# Mutating an antibody Fv against a Gilliamella acyl carrier protein

The target, an acyl carrier protein from Gilliamella: MTNVKNIKNEIVSLLVNNYGIDNENLTNGVTFQQLGIDSIVILDIHFDIEQKFEIDIPEGDINVQQNLTDLVCYLENRNK

The starting antibody Fv: VH: EVQLVESGGGLVKPGGSLKLSCTASGFTFSNYRMSWVRQTPEKRLEWVAFINPRGTLSYYPDTVKGRFTISRDNAENTLYLQMSSLKSEDTAIYYCARKGHALFEYWGLGTTLTVSS VL: DIQMTQSPSSLSASLGGRVTITCKASQDIGGLLAWYQHKPGKGPRLLIHYADELEPGIPSRFSGSGSGRDYSFSISNLEPEDVATYYCLQYLSPSSFGAGTKLELK

Predicted structure:
């Protein structure tokens, strides 16, 4: 994985700046589905994350049922 | 080589409308997020529009929301900014920018909009 | 939204000299700060991301540092081509620019 200083901050930056999500909604445990992210948009997020972190992520491991904490934990565990 | 060429700027009266274009080359346009960023006469930089690669998601700061519309034609490698209800504070140089992971990585040369009586 | 306070608004320096520009964020931005160079008649150019990581092809006389709310950008061994306006950009949420610093040579 490339030199990423803070996985959470990078994911927040991506979601807010490239997907228009309100940062305040990300801190309340709201799932991506509840934020209005559909199965097509989640694939775009999946691809962005693979490119940013230079890793391969199996399809379905990032999905709309997750919230920010779930995604950050997943990525931190991939780093080990 | 990445190239972004803006056009369509000009002089418009308050309340008027204008459409800007940006032609892209040197990269696969349809794979990239695009944005419009403007430089005011005071030399401040402000982003004014964002669009995802497919053109299905777009968003704007409150200052232009409801007045500006970003769109793209991926078959023609062209980005657009439709501006309406123009105000004097919209006077600026408008840049087309390719957006990476949250950063404006490549910019065009800009096109100037002047909104004046 | 996150406000960026950039200083100074302008400065003059001699060839071969060193200058430092600062940006202070209204809240902790976790190092998600970039620096841009803007010359008249051209588009802005990305120099640094992650506060201190130079973009490919950017000379090592450009540097950045900082954390939390406080960030600095420096140019050493100033050259004539460094005459420009420099901007910081925070990109944590939502992206916003500093007001810019105009650099001139004496």
């Amino acid at each position: 994985m490339t030199n990423v200083k803070n996985i959470k901050n990078e994911i927040v930056s991506l979601l807010v700046n490239n997907y228009g999500i309100d940062n305040e909604n990300l801190t309340n445990g709201v799932t991506f589905q509840q934020l209005g992210i559909d199965s097509i948009v989640i694939l775009d997020i999946h691809f962005d994350i693979e490119q940013k972190f230079e890793i391969d992520i199996p399809e379905g491991d990032i999905n709309v049922q997750q919230n920010l904490t779930d995604l950050v934990c997943y990525l931190e565990n991939r780093n080990k | 080589e990445v190239q972004l060429v803006e056009s369509g700027g000009g002089l418009v009266k308050p309340g008027g409308s204008l459409k800007l274009s940006c032609t892209a080359s040197g990269f696969t346009f349809s794979n990239y997020r695009m944005s419009w960023v403007r430089q005011t006469p005071e030399k401040r930089l402000e982003w004014v529009a964002f669009i995802n690669p497919r053109g299905t998601l777009s968003y704007y700061p409150d200052t232009v929301k409801g007045r500006f519309t970003i769109s793209r034609d991926n078959a023609e490698n062209t980005l657009y900014l439709q501006m309406s209800s123009l105000k004097s504070e919209d006077t600026a140089i408008y840049y087309c920018a390719r957006k990476g992971h949250a950063l404006f990585e490549y910019w065009g040369l800009g096109t100037t909009l002047t909104v004046s009586s | 939204d996150i406000q960026m306070t950039q200083s100074p608004s302008s400065l003059s320096a001699s060839l071969g000299g060193r200058v430092t520009i600062t940006c202070k964020a209204s809240q902790d931005i976790g190092g998600l700060l970039a620096w841009y160079q803007h010359k008249p008649g051209k588009g802005p150019r990305l120099l640094i991301h992650y506060a201190d990581e130079l973009e490919p092809g950017i000379p090592s006389r450009f540097s950045g540092s900082g954390s939390g709310r406080d960030y600095s950008f420096s140019i050493s061994n100033l050259e004539p081509e460094d005459v420009a306006t420099y901007y910081c950009l925070q990109y944590l949420s939502p992206s916003s620019f500093g007001a810019g610093t105009k650099l001139e040579l004496k």

Binder residues are marked HC (heavy chain) or LC (light chain), and unmarked residues belong to the target. Numbering runs sequentially along each chain. Every structure and binding outcome here is computed, not measured.

The site is mostly helical. At the start, the light chain meets Lys5, Asn9, Glu10 and Ser13, both chains converge on Asn17, and the heavy chain covers Asn18 through Gly20 and forms salt bridges with Asp44 and Asp48. Each step is made from, and compared with, the best design so far.

## Step 1: HC Y59W, LC L32V and LC S93D

Is predicted binding stronger or weaker with HC Y59W, LC L32V and LC S93D?

Much weaker. HC Tyr59 hydrogen-bonds to the backbone of Asn17 and Asn18, which tryptophan, lacking the hydroxyl, may not reproduce. LC Leu32 rests on Asn9, and LC Ser93 on Val16 and Asn23. The variant has no reliable pose, so the cause is uncertain.

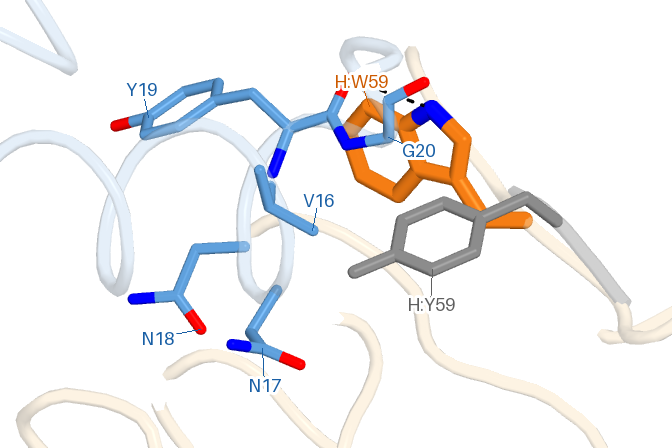
HC Y59W near Val16 through Gly20, with the old side chain gray, the new one orange and target residues blue. Dashes in these pictures mark polar contacts in a single prediction; the description keeps to bonds found in a majority of the models.

## Step 2: LC Y91P

Is LC Y91P likely to strengthen binding?

No, it is predicted to weaken it greatly. LC Tyr91 hydrogen-bonds through its backbone to Ser13 and Asn17. Proline restricts the backbone and removes its NH, so it may distort this loop, though no dependable pose shows how.

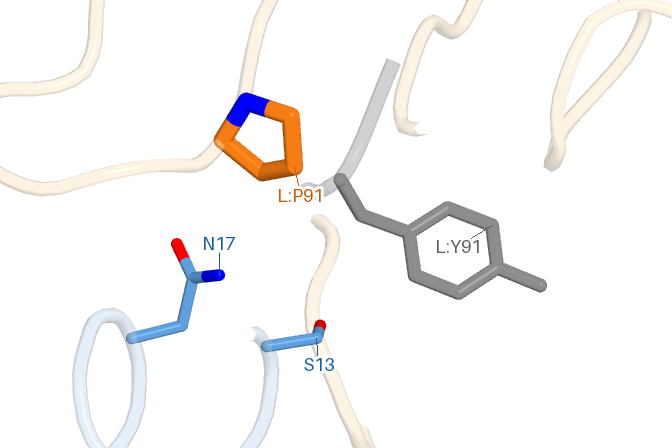
LC Y91P beside Ser13 and Asn17.

## Step 3: HC K99Y, LC G30T and LC L92H

Suppose HC K99Y, LC G30T and LC L92H are introduced. What happens to binding?

It is expected to fall sharply. HC Lys99 bonds to the Asn17 backbone, while LC Leu92 packs against Asn9 and LC Gly30 grazes it. The new residues cannot be placed reliably, and no single mutation can be blamed.

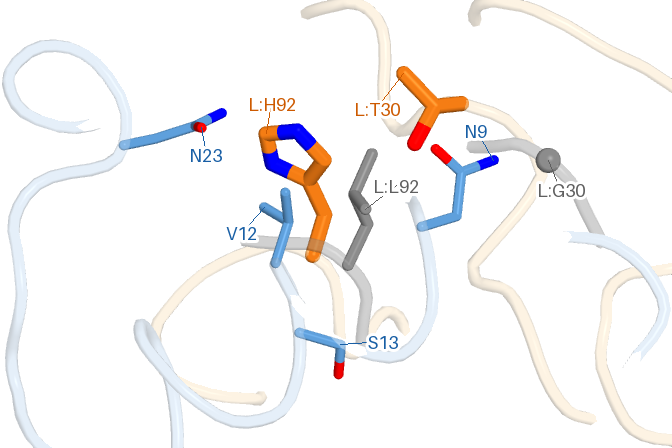
LC L92H and LC G30T near Asn9, Val12, Ser13 and Asn23.

## Step 4: LC G30P, L32F and L92W

Which word fits predicted binding with LC G30P, L32F and L92W: stronger or weaker?

Weaker. All three original residues lie by Asn9, and each replacement is bulkier. Crowding is plausible, but the pose is too uncertain to confirm it.

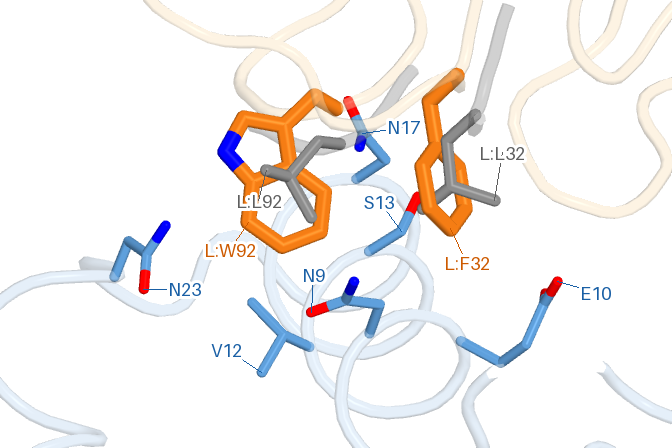
LC L92W and LC L32F near Asn9, Glu10, Val12, Ser13 and Asn17.

## Step 5: HC T56H, HC H101F and LC L92G

Are HC T56H, HC H101F and LC L92G likely to strengthen binding?

Yes, the prediction improves, and all three carry forward. HC His101 lies against Asp48, Gln51 and Lys52. Phenylalanine gives up Gln51 but reaches Glu10 and Leu14, and its backbone bonds to Asn18. A nonpolar ring may suit Leu14.

HC residue 56 has no steady contact before or after, and LC Gly92 lets go of Asn9. New backbone bonds join HC Gly100 to Asn18 and LC Ser93 to Asn17, while LC Tyr50 loses its hydrogen bond to Glu10. The credit belongs to the combination.

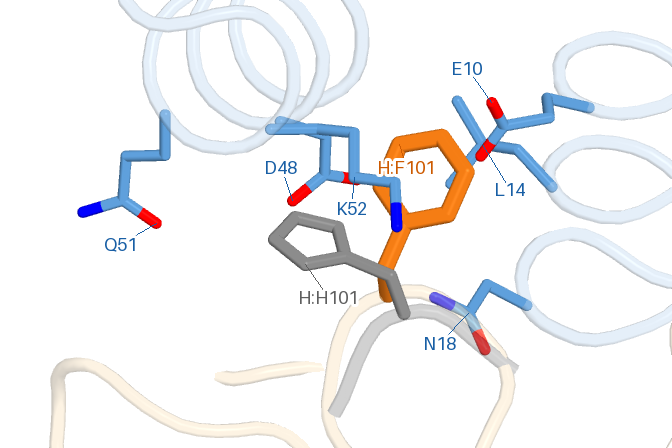
HC H101F among Glu10, Leu14, Asn18, Asp48, Gln51 and Lys52.

## Step 6: HC F50Y, HC H56W and LC L32T

What would happen to binding with HC F50Y, HC H56W and LC L32T?

It is predicted to weaken greatly. HC Phe50 packs against Asn17 and Asn18, where an added hydroxyl may not fit. LC Leu32 covers Asn9, and HC His56 has no steady partner. Without a trustworthy pose, their effects stay unresolved.

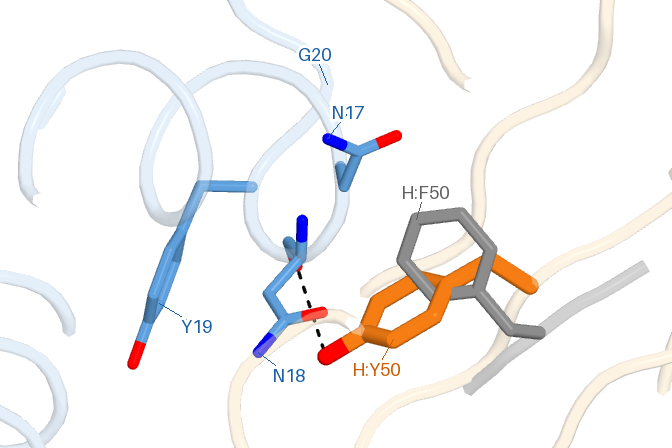
HC F50Y beside Asn17 through Gly20.

## Step 7: LC Y91T

Does the LC Y91T variant model as a stronger or a weaker binder?

Weaker. Threonine keeps the backbone bonds to Ser13 and Asn17, so the contacts do not explain the decline.

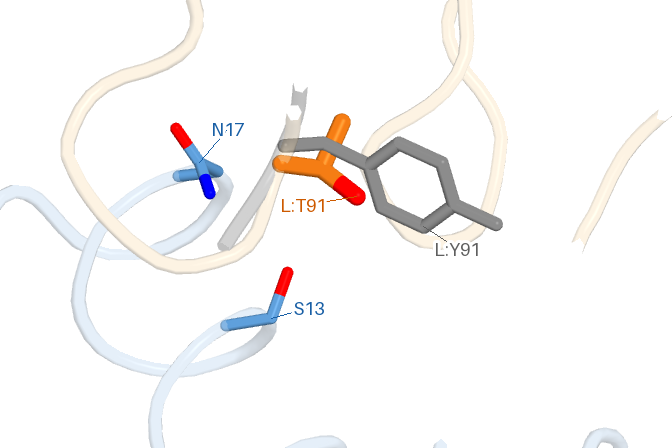
LC Y91T beside Ser13 and Asn17.

## Step 8: LC P94K

Is LC P94K likely to strengthen binding?

Yes, the predicted gain is large, and the mutation is kept. LC Pro94 packs against Val16, whereas lysine only brushes Val16 and Asn17 and forms no salt bridge. Neighboring LC Ser93 gains a hydrogen bond to Asn23. Removing proline's constraint may let the loop settle better.

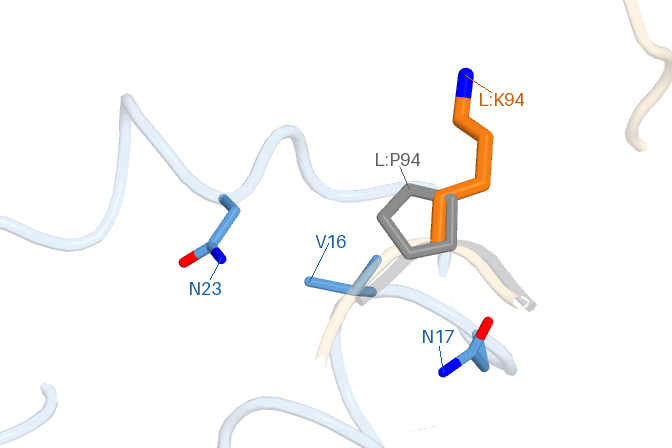
LC P94K near Val16, Asn17 and Asn23.

## Step 9: HC R33K

Suppose HC R33K is introduced. How does binding respond?

It is expected to weaken. Lysine keeps the Asp48 salt bridge and Asn18 packing but loses arginine's hydrogen bond and packing with Tyr19. Other contacts shift both ways, with HC Asn52 gaining Asp44 and LC Ser93 losing Asn23. Arginine's broad guanidinium group may serve Asp48 and Tyr19 together better than a single amine can.

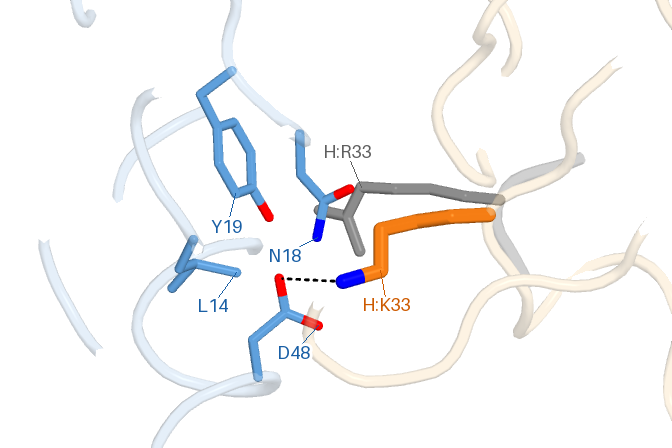
HC R33K among Leu14, Asn18, Tyr19 and Asp48.

## Step 10: HC R33K, HC A102T and LC Y91H

Stronger or weaker: what is predicted for HC R33K, HC A102T and LC Y91H?

Neither; about equal, and the set is not kept. HC Lys33 again loses Tyr19. HC Thr102 bonds to Ser13 and packs against it and Leu14, where alanine makes only glancing contacts. LC His91 keeps the backbone bond to Ser13 but not Asn17. Gains and losses may cancel.

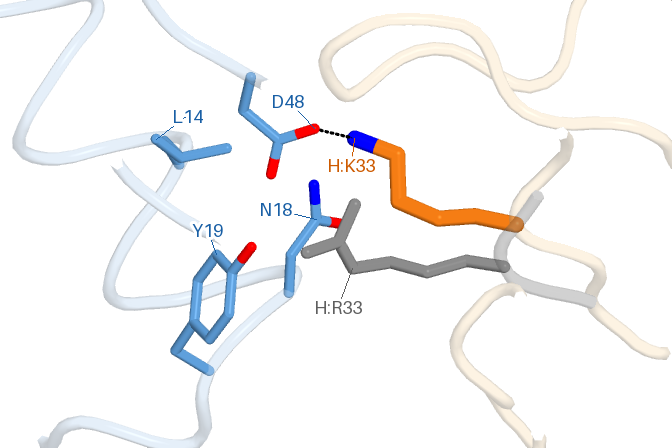
HC R33K with Leu14, Asn18, Tyr19 and Asp48.

## Step 11: HC R33I, LC K94Y and LC S95G

Are HC R33I, LC K94Y and LC S95G likely to improve binding?

No, a steep drop is predicted, with no reliable pose. Isoleucine cannot supply the Asp48 salt bridge or Tyr19 hydrogen bond of HC Arg33. Changing LC Lys94 and LC Ser95 may also unsettle the latter's backbone bond to Asn17.

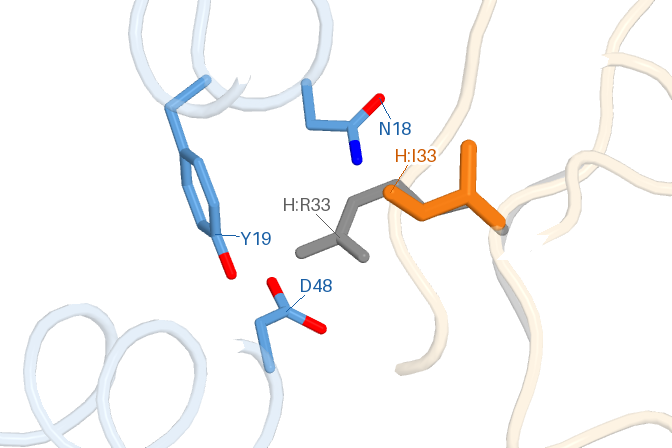
HC R33I, laid onto the earlier design's pose, near Asn18, Tyr19 and Asp48.

## Step 12: HC R33F, LC Y50N and LC Y91L

If HC R33F, LC Y50N and LC Y91L go in, what happens to binding?

It is predicted to weaken. HC Phe33 still packs against Asn18 and Tyr19 but forfeits the salt bridge and hydrogen bond. LC Asn50 loses tyrosine's hold on Lys5 and only skims Glu10 and Lys52. LC Leu91 retains its backbone bonds. The lost polar contacts probably contribute.

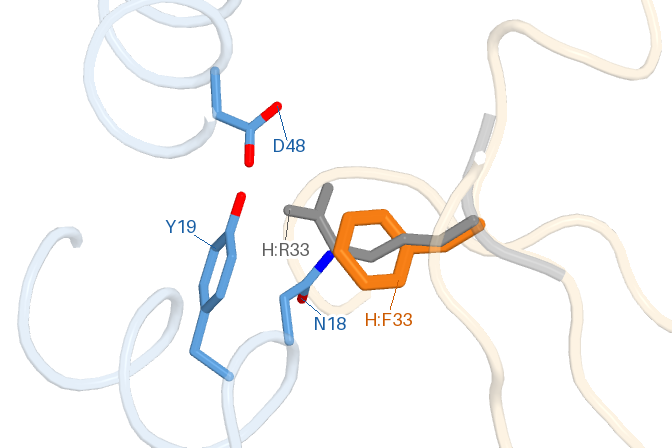
HC R33F beside Asn18, Tyr19 and Asp48.

## Step 13: LC Y91H

Is computed binding stronger or weaker with LC Y91H alone?

Much weaker. Histidine keeps the backbone bonds and adds a side-chain bond to Ser13, and LC Ser95 gains one to Asn17. However, HC Arg33 loses packing with Tyr19, LC Tyr50 loses packing with Lys5, and HC Gly100 loses its bond to Asn18. These mixed changes do not readily explain so large a fall.

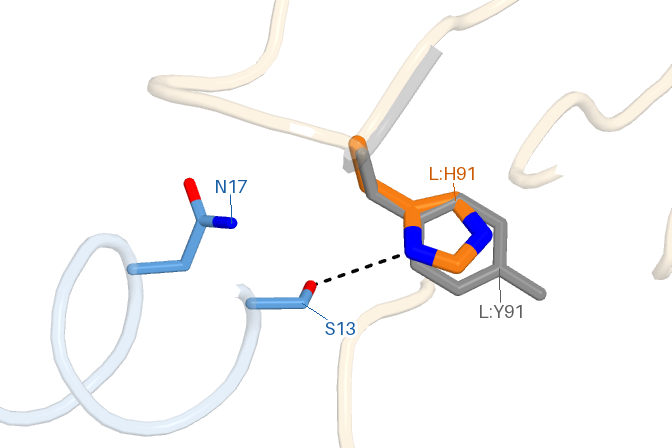
LC Y91H beside Ser13 and Asn17.

## Step 14: HC R54F, LC Y50R and LC Y91F

Are HC R54F, LC Y50R and LC Y91F likely to strengthen binding?

No, they are expected to weaken it. HC Phe54 loses the Asp44 salt bridge and finds no steady replacement. LC Arg50 trades Lys5 for a salt bridge with Glu10, but sits near the like-charged Lys52, which may offset that gain. LC Phe91 preserves the backbone bonds.

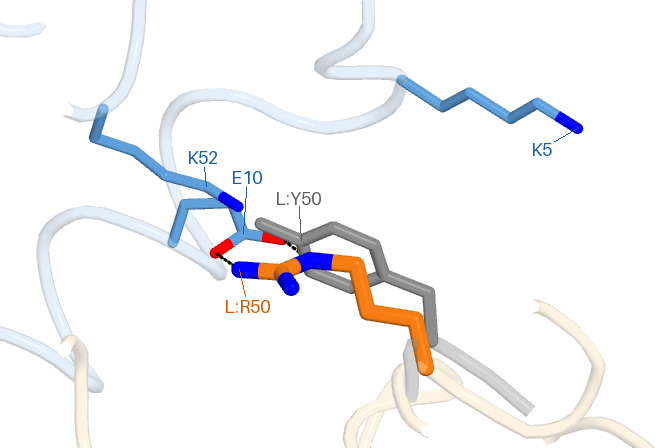
LC Y50R among Lys5, Glu10 and Lys52.

## Step 15: LC Y50F

Suppose LC Y50F is introduced by itself. What happens to binding?

The prediction worsens. LC Tyr50 packs against Lys5 and Glu10 and bonds to Lys5 through its backbone, whereas phenylalanine touches only Asn6. A polar group may help seat the ring on this charged patch.

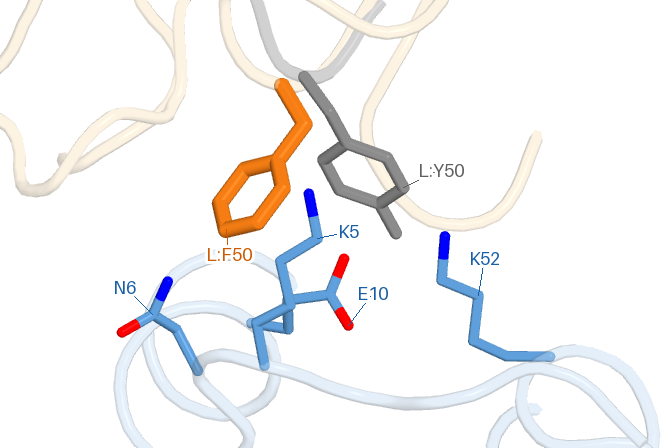
LC Y50F near Lys5, Asn6, Glu10 and Lys52.

## Step 16: HC G100D, LC Y50H and LC Y91H

Is predicted binding stronger or weaker with HC G100D, LC Y50H and LC Y91H?

Stronger, and all three carry forward. LC His50 leaves Lys5 but hydrogen-bonds to Glu10, and a histidine, usually neutral, may be easier to accommodate near Lys52 than arginine. LC His91 adds its side-chain bond to Ser13. HC Asp100 loses glycine's backbone bond to Asn18 and has no steady contact.

Nearby, HC Phe101 exchanges Glu10 for Gln51, while HC Ala102 and LC Ser95 gain contacts with Asn17. Since LC Y91H fares badly alone, its effect appears to depend on its companions.

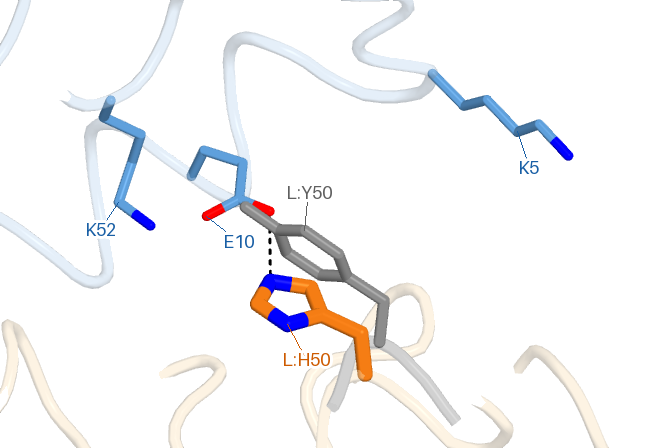
LC Y50H among Lys5, Glu10 and Lys52.

## Step 17: HC Y59R, HC A102I and LC G30I

Are HC Y59R, HC A102I and LC G30I likely to strengthen binding?

No, predicted binding falls greatly, and no dependable pose emerges. HC Tyr59 bonds to the Tyr19 backbone and lies against Tyr19 and Gly20, a fit arginine may not match. Isoleucines could crowd HC Ala102's place against Asn17 and LC Gly30's beside Asn9.

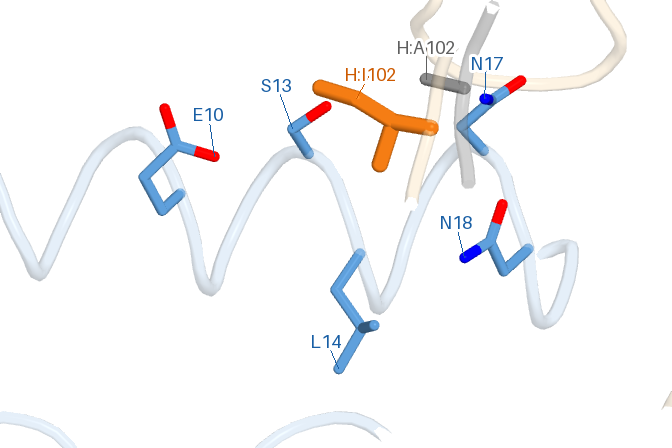
HC A102I near Glu10, Ser13, Leu14, Asn17 and Asn18.

## Step 18: HC A102T

What would HC A102T alone do to binding?

It is expected to weaken it. Threonine keeps alanine's packing against Asn17 and both touches and hydrogen-bonds to Ser13. But LC His91 loses its side-chain bond to Ser13, and HC Phe101 leaves Gln51. The two chains may be competing for the same serine.

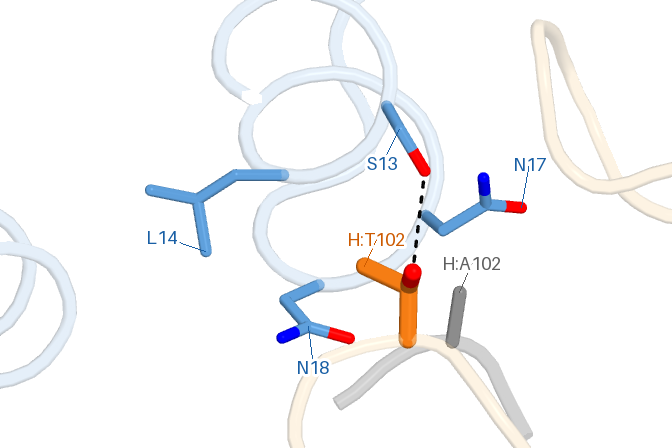
HC A102T beside Ser13, Leu14, Asn17 and Asn18.

## What this target wants from a binder

The best design overall comes from step 16: VH: EVQLVESGGGLVKPGGSLKLSCTASGFTFSNYRMSWVRQTPEKRLEWVAFINPRGHLSYYPDTVKGRFTISRDNAENTLYLQMSSLKSEDTAIYYCARKDFALFEYWGLGTTLTVSS VL: DIQMTQSPSSLSASLGGRVTITCKASQDIGGLLAWYQHKPGKGPRLLIHHADELEPGIPSRFSGSGSGRDYSFSISNLEPEDVATYYCLQHGSKSSFGAGTKLELK

It carries HC T56H, G100D and H101F with LC Y50H, Y91H, L92G and P94K. Its modeled interface is confident, and it is predicted to bind far better than the starting design.

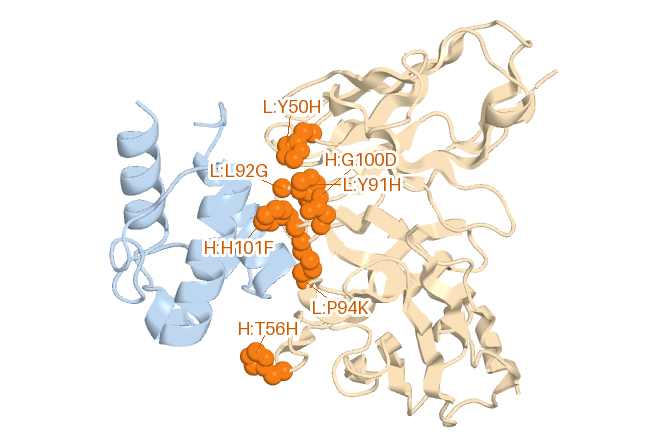
The whole final complex, target pale blue and binder pale orange, with side chains that differ from the start as orange spheres.

On the heavy chain, the predictions favor arginine at 33 for Asp48 and Tyr19, and small alanine at 102 against Asn17. The best design also keeps HC Arg54 paired with Asp44 and aromatic rings at HC 50, 59 and 101, covering Asn17 through Gly20 and the Leu14 to Lys52 patch. Those positions change only in combinations, so their individual worth is less certain.

On the light chain, the predictions favor a polar ring at 50 facing Glu10, lysine over proline at 94, and backbone bonds from 91, 93 and 95 to Asn17. LC His91 serves Ser13, but is favored only together with LC His50 and HC Asp100.

They disfavor proline at LC 91, removing the arginines that meet the acidic residues, and probably added bulk around Asn9 or positive charge beside Lys52. An extra hydrogen bond is no guarantee of a predicted gain, particularly when it displaces a neighbor's.